Engineering an Antibody Fv Against a Bacterial Carrier Domain-Containing Protein

The site on this bacterial carrier domain-containing protein posed a mixed chemical problem. Its largely helical surface set hydrophobic side chains among many carboxylates, so a binder had to cover nonpolar groups without stranding charges away from water. Nothing described here was made or assayed; all structures and binding effects were computed.

Target sequence: MTDAEILTLMQSSLDEVAPGWSKDVKELAPSVKFRDMNVDSVQIMEMVGIIEEQVDVQFADEDLATISKVGDMLALIKKVTA

Starting Fv: VH: QVQLVQSGAEVKKPGSSVKVSCKASGGDLSDLVISWVRQAPGQGLEWMGWIVLDNGRTNYAQKFQGRVIITADESSNTAYMELNSLKSEDTAVYYCAKYGLIIFANGASATFTGLDIWGQGTMVTVSS VL: DIVLTQTPLSLPVSLGDQASISCRSSQSLVNSNGSSRLHWYLQKPGQSPKLLIYKASNRYSGVPDRFSGSGSGTDFTLKISRVEAEDLGVYFCSQLGRGVRITFGAGTKLELK

Computed backbone of the complex, before any changes:
């Protein structure tokens, strides 16, 4: 998948599980940190679940534990879908 | 170590409501997600719903949607479960339990290891 | 939704026996690293459930090493190498999805013959 396709998937997933995610951010850009979004840990896990379903892969907990910003999740998705 | 202490046993009439409290103390109380689970006498465990203590966001099992209200008081680290329109089949022990967490690098939490700490349970008896 | 099927529902034992309890999931629970989101609880008579095993095979703090979990994907087993009186009670398997919704198996009662 291209970077643009992955970011679109992440945005649609966040729109579904966390409608207020964009309160303090303008756009879903690789430099944006998850802690700067209006999301809780359950919403992040729900987003991950939607992404896993769409790409037909389950992410390892160890990989998820390294995620702090949108770019980290983007890189993980690219890694497992390549 | 986090501890969960629940309110005492209750006897209720059909058609009434019950509100059970669950106070968290000790340990690291950040990122608490509290689940409510009930067990009728001689029966298995039945998940009712969860609440994120920090923001009050909830999710309910379909069976209890419309009858259960789970709330939180973040300032006292207390969750509440209110079950309305009680029937005799709602006679059960009601437990609160917290999810175990593996922390993301950003501190926002990431993954859950099951219900690692449980309250002592609250017996609710519904009888005429 | 995911269905967890435990067998047997009742397991009569003598103290010192080896015991084996099965949990089968209607869907695969495995992560990409091979770990699984299946957990085991013990509920002793008159007590709250207690976490024994998380992610199929990891013993929770304070759990004796006579308890072991195994399996991946859809088939999971809890083994007790030598049953002691304090091990009697009901064992539940459970899964926890990304949405943190929980499914429990029906339970397996470990009891004396």
């Amino acid at each position: 998948m291209t970077d643009a396709e992955i970011l679109t998937l992440m945005q649609s997933s966040l729109d579904e599980v966390a409608p207020g995610w964009s309160k303090d951010v303008k756009e879903l850009a690789p430099s944006v940190k998850f802690r700067d979004m209006n999301v809780d840990s359950v919403q992040i896990m729900e987003m991950v679940g939607i992404i896993e379903e769409q790409v037909d892969v389950q992410f390892a907990d160890e990989d998820l534990a390294t995620i702090s910003k949108v770019g980290d999740m983007l890189a993980l998705i690219k890694k497992v879908t390549a | 170590q986090v501890q969960l202490v629940q309110s005492g046993a209750e006897v209720k009439k059909p058609g009434s409501s019950v509100k059970v409290s669950c106070k968290a103390s000790g340990g690291d109380l950040s990122d608490l997600v509290i689940s409510w689970v009930r067990q009728a006498p001689g029966q298995g465990l039945e998940w009712m719903g969860w609440i994120v203590l920090d923001n009050g966001r909830t999710n309910y099992a379909q069976k209890f949607q419309g009858r259960v209200i789970i709330t939180a008081d973040e300032s006292s680290n207390t969750a509440y479960m209110e079950l309305n329109s009680l029937k005799s089949e709602d006679t059960a022990v009601y437990y609160c339990a917290k999810y175990g967490l593996i922390i993301f690098a950003n501190g926002a939490s990431a993954t859950f290891t099951g219900l690692d700490i449980w309250g002592q349970g609250t017996m609710v008896t519904v009888s005429s | 939704d995911i269905v967890l099927t435990q067998t047997p529902l009742s397991l009569p034992v003598s103290l010192g026996d080896q015991a084996s309890i099965s949990c089968r999931s209607s869907q695969s629970l495995v992560n990409s690293n091979g770990s699984s989101r299946l957990h085991w609880y013990l509920q002793k008579p008159g007590q709250s459930p207690k976490l024994l095993i998380y992610k199929a095979s990891n013993r929770y703090s304070g759990v004796p090493d006579r308890f072991s979990g195994s399996g991946s994907g859809t088939d999971f087993t809890l083994k007790i190498s030598r049953v002691e009186a304090e091990d009697l009670g009901v064992y539940f398997c459970s899964q926890l999805g990304r949405g943190v919704r929980i499914t429990f198996g029906a339970g397996t009662k470990l009891e004396l013959k």

The prefixes H: and L: mark the binder's heavy and light chains, each numbered sequentially; unprefixed residues belong to the target. Each variant was built on the baseline, the best design up to that point.

1. The variant carrying H:Arg57His and H:Asn106Met was classified as affinity-reducing by prediction. In CDR-H2, H:Arg57 had formed salt bridges with Asp40 and Glu46 and rested against Gln43, whereas H:Asn106 in CDR-H3 had only grazed Arg35 and Ser68. The variant could not be placed reliably on the target. Histidine, shorter and mostly uncharged, probably could not serve both carboxylates.

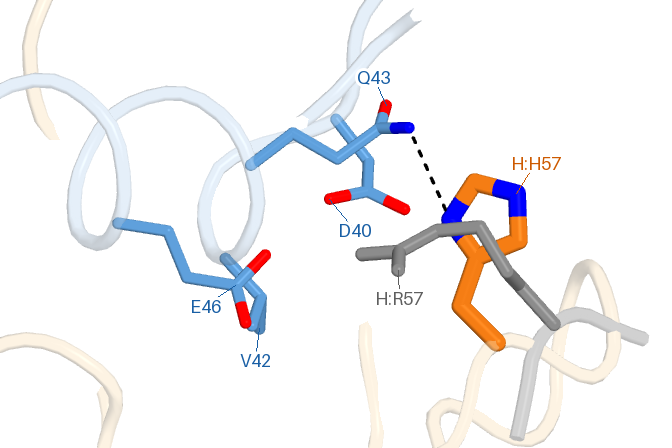
H:Arg57His is shown with the old side chain gray, the new one orange, and target residues Asp40, Val42, Gln43 and Glu46 blue. These views use one predicted model apiece and draw its polar contacts as dashes; some don't hold up in repeat predictions, and the text doesn't count them.

2. With H:Arg57Lys and H:Phe104Leu, predicted binding fell far below the baseline. Again no dependable binding geometry emerged. Lysine kept the charge but lacked arginine's broad, hydrogen-bonding guanidinium group, and leucine removed the CDR-H3 ring that had lain against Ala65. Either change could have been responsible.

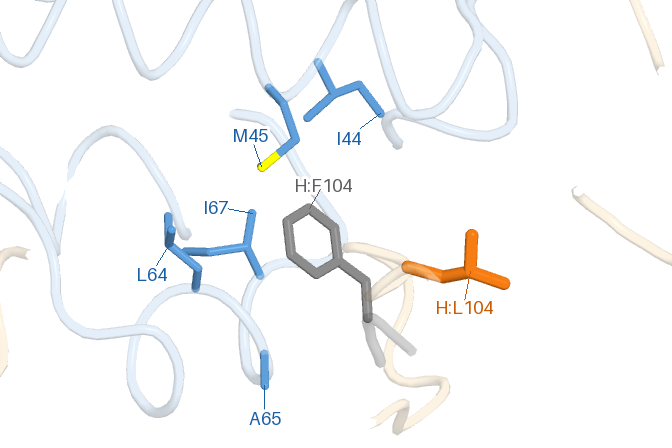
H:Phe104Leu is shown near Leu64, Ala65 and Ile67, with the variant laid onto the earlier design's pose.

3. H:Ser109Phe and L:Gly99Ser were evaluated together, and the binder was predicted to bind more strongly. H:Ser109 in CDR-H3 had made no lasting contact, but phenylalanine nestled among Phe34, Ile44, Met45, Val48, Leu64 and Ile67. Burial in this hydrophobic pocket probably supplied the gain, since L:Ser99 in CDR-L3, like the glycine, merely brushed Glu46. H:Asn106 gained a hydrogen bond to the Ile67 backbone, while L:Asn33 and L:Arg37 lost theirs to Glu62 and Gln58. This variant became the baseline.

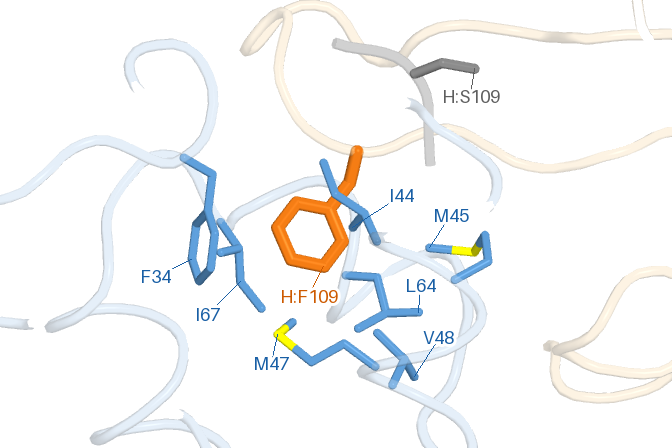
H:Ser109Phe is shown among Phe34, Ile44, Met45, Val48, Leu64 and Ile67.

4. Consider H:Phe112Tyr with L:Asn33Gln, which left modelled binding about unchanged. In CDR-H3, tyrosine exchanged phenylalanine's packing on Val42 and Met45 for a hydrogen bond to Ser41. In CDR-L1, the longer glutamine turned glancing contacts into packing on Ala60 and Asp63, hydrogen-bonding to the latter. The new polar bonds may only have offset the lost packing, and the baseline was retained.

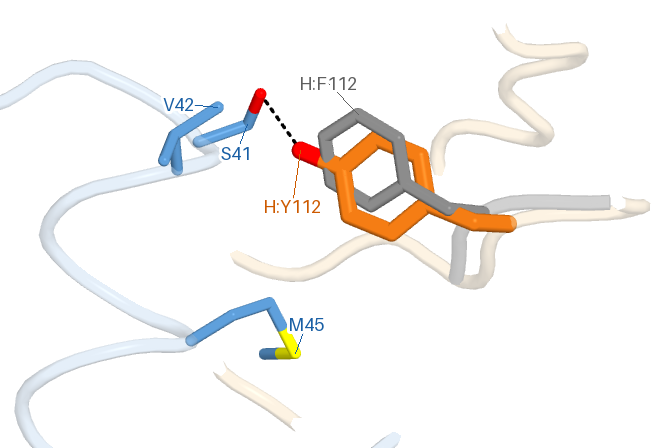
H:Phe112Tyr is shown beside Ser41, Val42 and Met45.

5. H:Thr111Asn and L:Leu29Ile rendered the binder less sticky in the model. Asparagine kept threonine's hydrogen bond from CDR-H3 to Asp61 and added packing there, while L:Ile29 in CDR-L1 lost leucine's faint touch on Gln58. These contacts did not explain the decline.

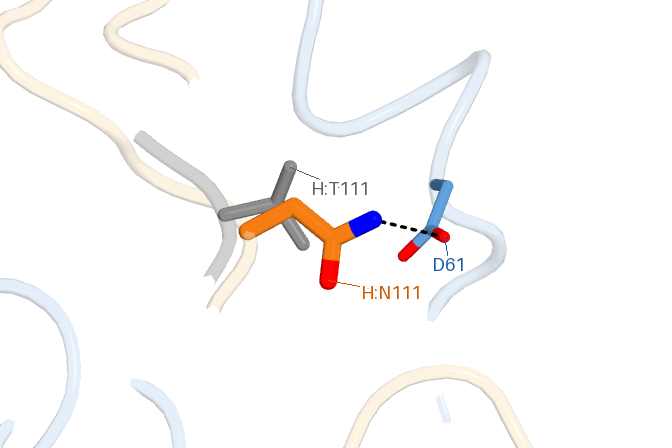
H:Thr111Asn is shown beside Asp61.

6. The pair H:Gly107Val and L:Arg37His fell into the predicted affinity-reducing class. Valine in CDR-H3 skimmed Arg35 just as glycine had, and histidine in CDR-L1 lost arginine's marginal contact with Gln58. A branched residue permits fewer backbone conformations than glycine, so loop strain was one possible cause.

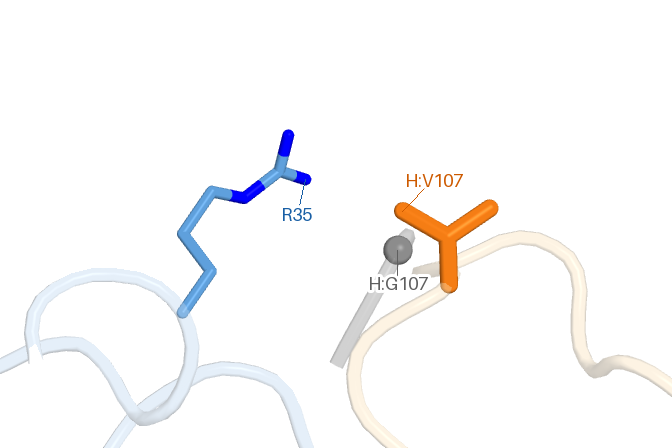
H:Gly107Val is shown near Arg35.

7. With L:Ser35Ile and L:Ser99Ile, computed binding stayed level with the baseline. L:Ile35 in CDR-L1 gave up serine's contact with Gln58, and L:Ile99 only skirted Glu46 and Gly49. Elsewhere, the H:Ala108 backbone bonded to Ser41, H:Phe109 traded Met45 for Met73, and L:Val100 left Val42. Neither isoleucine found a hydrophobic surface to bury, and neither was kept.

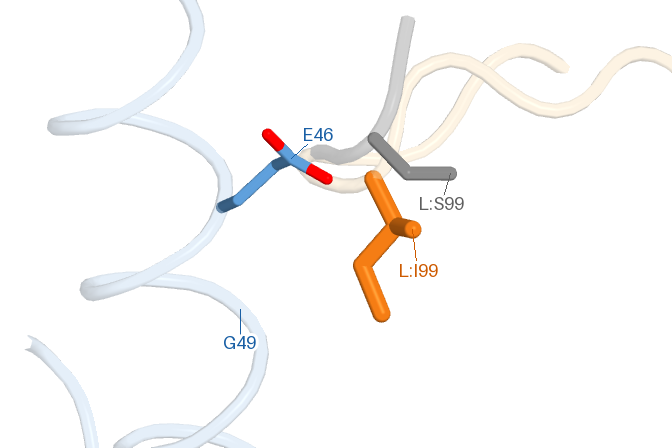
L:Ser99Ile is shown near Glu46 and Gly49.

8. On evaluation, H:Leu101Ile with L:Leu29Thr was expected to bind about as strongly as the baseline. Both residues tried at H:101, in CDR-H3, scarcely reached Ser41. Threonine lost the slight contact with Gln58, and H:Ala108 came to rest on Arg35. Both mutations appeared peripheral, and the baseline stood.

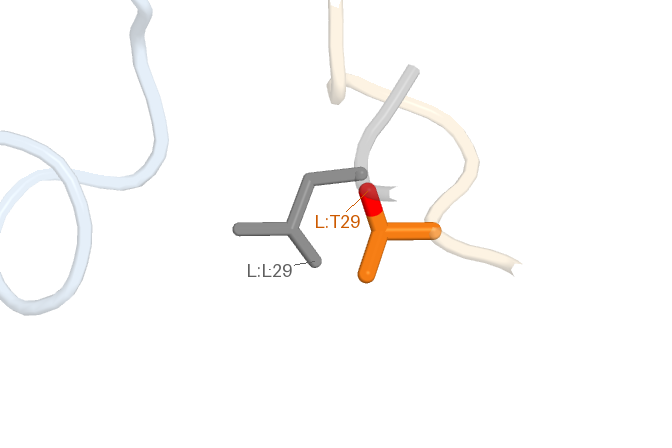
L:Leu29Thr is shown with the old binder laid onto the new pose and no target residue close enough to draw.

9. Take next L:Leu29Ile with L:Arg98Lys, which hurt predicted binding. From CDR-L3, L:Arg98 had lain along Val48, Gly49 and Glu52, formed salt bridges with Glu52 and Asp61, and hydrogen-bonded to the Phe59 backbone. Lysine managed only a brush with Glu53, and H:Phe109 lost Met45. A single ammonium group apparently could not replace the guanidinium network. However, L:Leu29Ile, which still just reached Gln58, had also accompanied the decline in variant 5 and may have contributed.

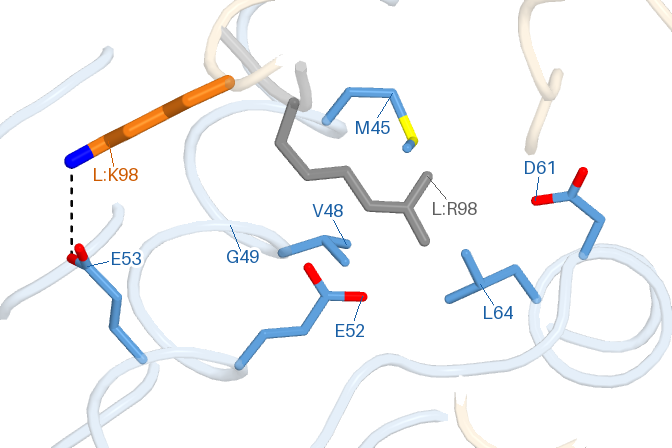
L:Arg98Lys is shown with Val48, Gly49, Glu52, Glu53 and Asp61.

10. H:Phe109Ile and L:Ser35Asn made the modelled binder far stickier. Isoleucine kept Phe34, Ile44, Met45 and Leu64, relinquished Val48, and formed a backbone-to-backbone hydrogen bond with Ile67. H:Phe112 gained packing on Ser41, while H:Phe104 left Asp61 and H:Asn106 lost its bond to Ile67. L:Asn35 lost serine's contact with Gln58, so the gain more plausibly came from the compact isoleucine letting the main chains pair. This variant became the baseline.

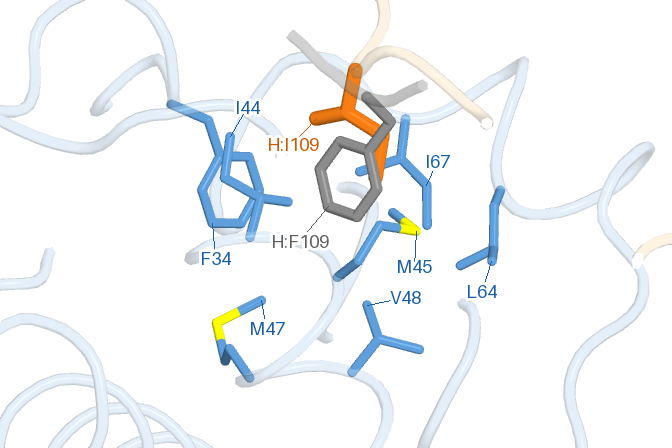
H:Phe109Ile is shown among Phe34, Ile44, Met45, Val48, Leu64 and Ile67.

11. H:Asn55His with H:Ile109Leu was classed as strongly affinity-reducing in the calculations. Histidine in CDR-H2 lost asparagine's hydrogen bond to Asp40. Leucine packed on Ile44, Leu64 and Ile67 but lost Phe34, Met45 and the backbone bond. Neighboring contacts rearranged: H:Phe104 reached Leu64 and H:Asn106 reached Ala65 and Ser68, while H:Thr111 and H:Phe112 lost packing on Asp61 and Ser41. Because leucine and isoleucine are isomers, the pocket seemed sensitive to shape, although the broken Asp40 bond could also have been costly.

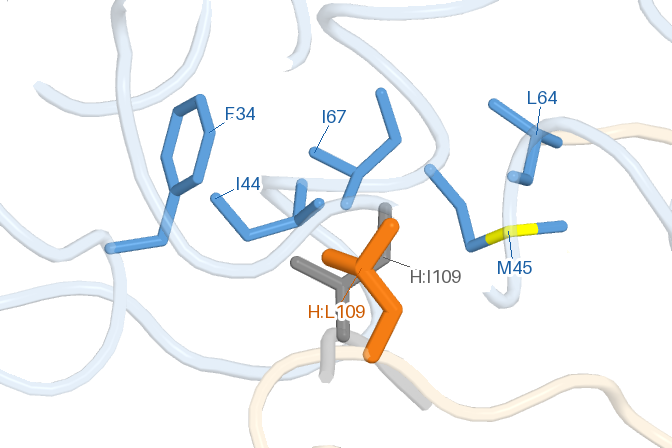
H:Ile109Leu is shown among Phe34, Ile44, Met45, Leu64 and Ile67.

12. With L:Asn33Arg and L:Arg98His, expected binding dropped far below the baseline. L:His98 held no persistent contact, forfeiting the links to Glu52, Asp61 and Phe59. L:Arg33 merely grazed Gln58, as asparagine had grazed Glu62. The binder shifted on the target, L:Ser99 bonded to Glu46, and H:Ile109 lost Met45. Together with variant 9, this suggested that L:Arg98 anchored the light chain.

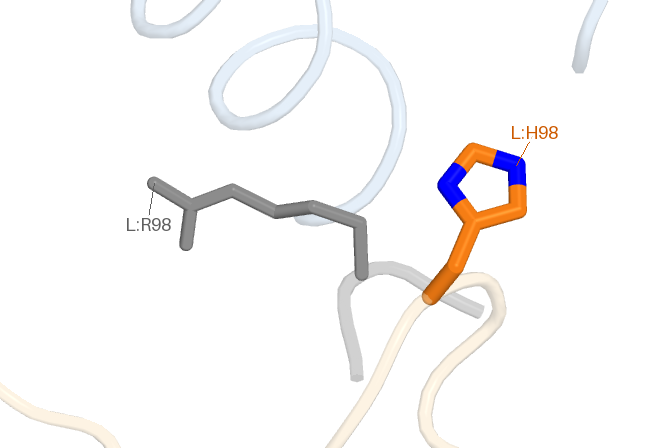
L:Arg98His is shown with the old binder laid onto the new pose and no target residue close enough to draw.

13. Evaluation of H:Gly107Ile with L:Ser99Ala predicted much weaker binding. Where glycine had skimmed Arg35 and Ser68, isoleucine packed on Phe34. The binder shifted, and H:Ile109 lost Phe34, Ile44 and its backbone bond to Ile67. L:Ala99, like serine, hardly touched Glu46. As in variant 6, a branched residue at H:107 may have distorted the loop, here at the expense of the pocket.

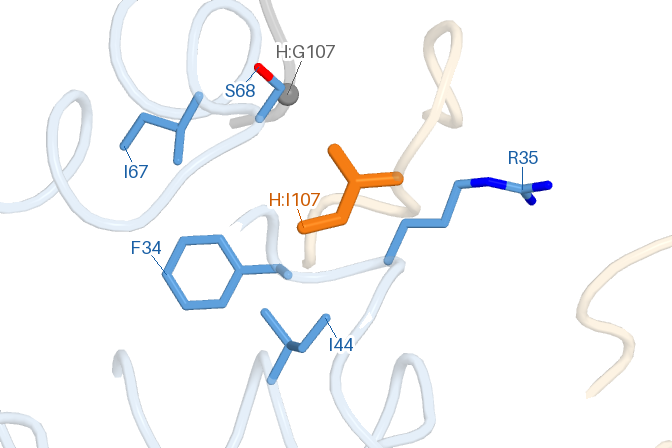
H:Gly107Ile is shown near Phe34, Arg35, Ile44, Ile67 and Ser68, with the old binder laid onto the new pose.

14. Consider H:Asn59Phe with L:Arg37Leu, which greatly impaired modelled binding. H:Asn59 in CDR-H2 had only brushed Glu46, and neither new side chain engaged the target steadily; nor had L:Arg37 in this baseline. L:Arg98 gained Met45, while H:Ile109 lost it and H:Phe112 lost Ser41. The contacts left so large a decline unexplained, although removing a positive charge near an acidic surface may have mattered.

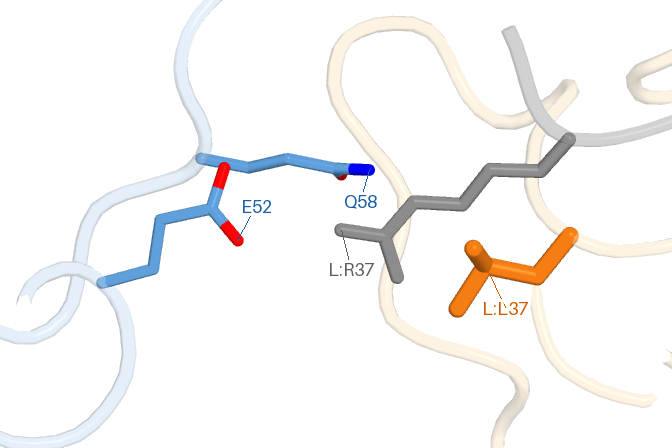
L:Arg37Leu is shown near Glu52 and Gln58.

15. H:Ala110Arg and L:Asn31Asp rendered the binder stickier by prediction. L:Asp31 in CDR-L1 packed on Gln58 and Ala60, where asparagine had barely reached Gln58, but lay near the like-charged Glu62. H:Arg110 in CDR-H3 exchanged alanine's faint contacts with Ser41 and Met45 for proximity to the positive Arg35. Elsewhere, H:Asp31 bonded to Ser41 and H:Thr111 packed on Met45 and Leu64, while H:Ile109 lost Met45 and the L:Lys55 salt bridge moved from Asp61 to Glu62. The new contacts may have outweighed the repulsions, but neither mutation could be credited alone. This variant became the baseline.

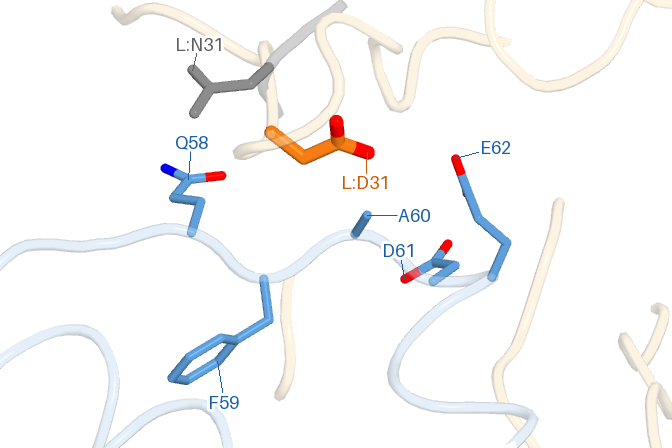
L:Asn31Asp is shown beside Gln58, Phe59, Ala60, Asp61 and Glu62.

Variant 15 was the best design overall, with a confidently modelled interface and far stronger predicted binding than the starting Fv. It carried H:Ser109Ile, H:Ala110Arg, L:Asn31Asp, L:Ser35Asn and L:Gly99Ser.

Final Fv: VH: QVQLVQSGAEVKKPGSSVKVSCKASGGDLSDLVISWVRQAPGQGLEWMGWIVLDNGRTNYAQKFQGRVIITADESSNTAYMELNSLKSEDTAVYYCAKYGLIIFANGAIRTFTGLDIWGQGTMVTVSS VL: DIVLTQTPLSLPVSLGDQASISCRSSQSLVDSNGNSRLHWYLQKPGQSPKLLIYKASNRYSGVPDRFSGSGSGTDFTLKISRVEAEDLGVYFCSQLGRSVRITFGAGTKLELK

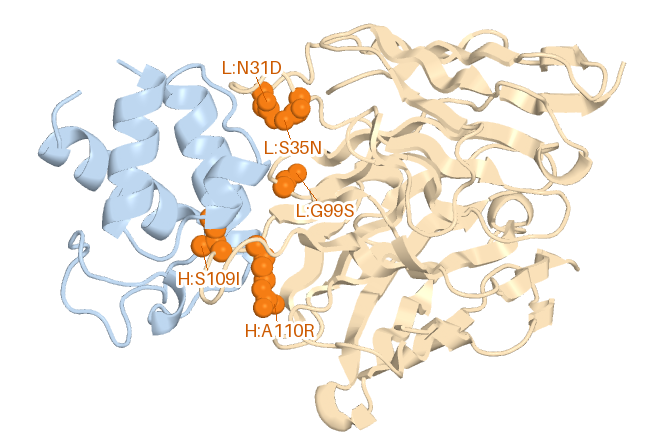
The final complex is shown with the target pale blue, the binder pale orange, and side chains that differ from the start as orange spheres.

The predictions favored a hydrophobic center flanked by charged anchors. The pocket of Phe34, Ile44, Leu64 and Ile67 called for a nonpolar side chain at H:109, with isoleucine and its backbone bond to Ile67 faring best. H:Val33, H:Trp50, H:Val52, H:Phe112 and L:Val100 covered Val42, and H:Phe104 lay on Ala65 and Thr66. Arginine was preferred at H:57, facing Asp40 and Glu46, and at L:98, facing Glu52 and Asp61, while asparagine at H:55 supplied a further bond to Asp40.

Because mutations came in pairs, the cautions remained inferences. The predictions argued against lysine or histidine at either arginine anchor, branched residues in place of H:Gly107, and removal of L:Arg37, which again bonded to Gln58 in the final design. They also gave no support to adding hydrophobic bulk at the polar rim, where it found little to bury.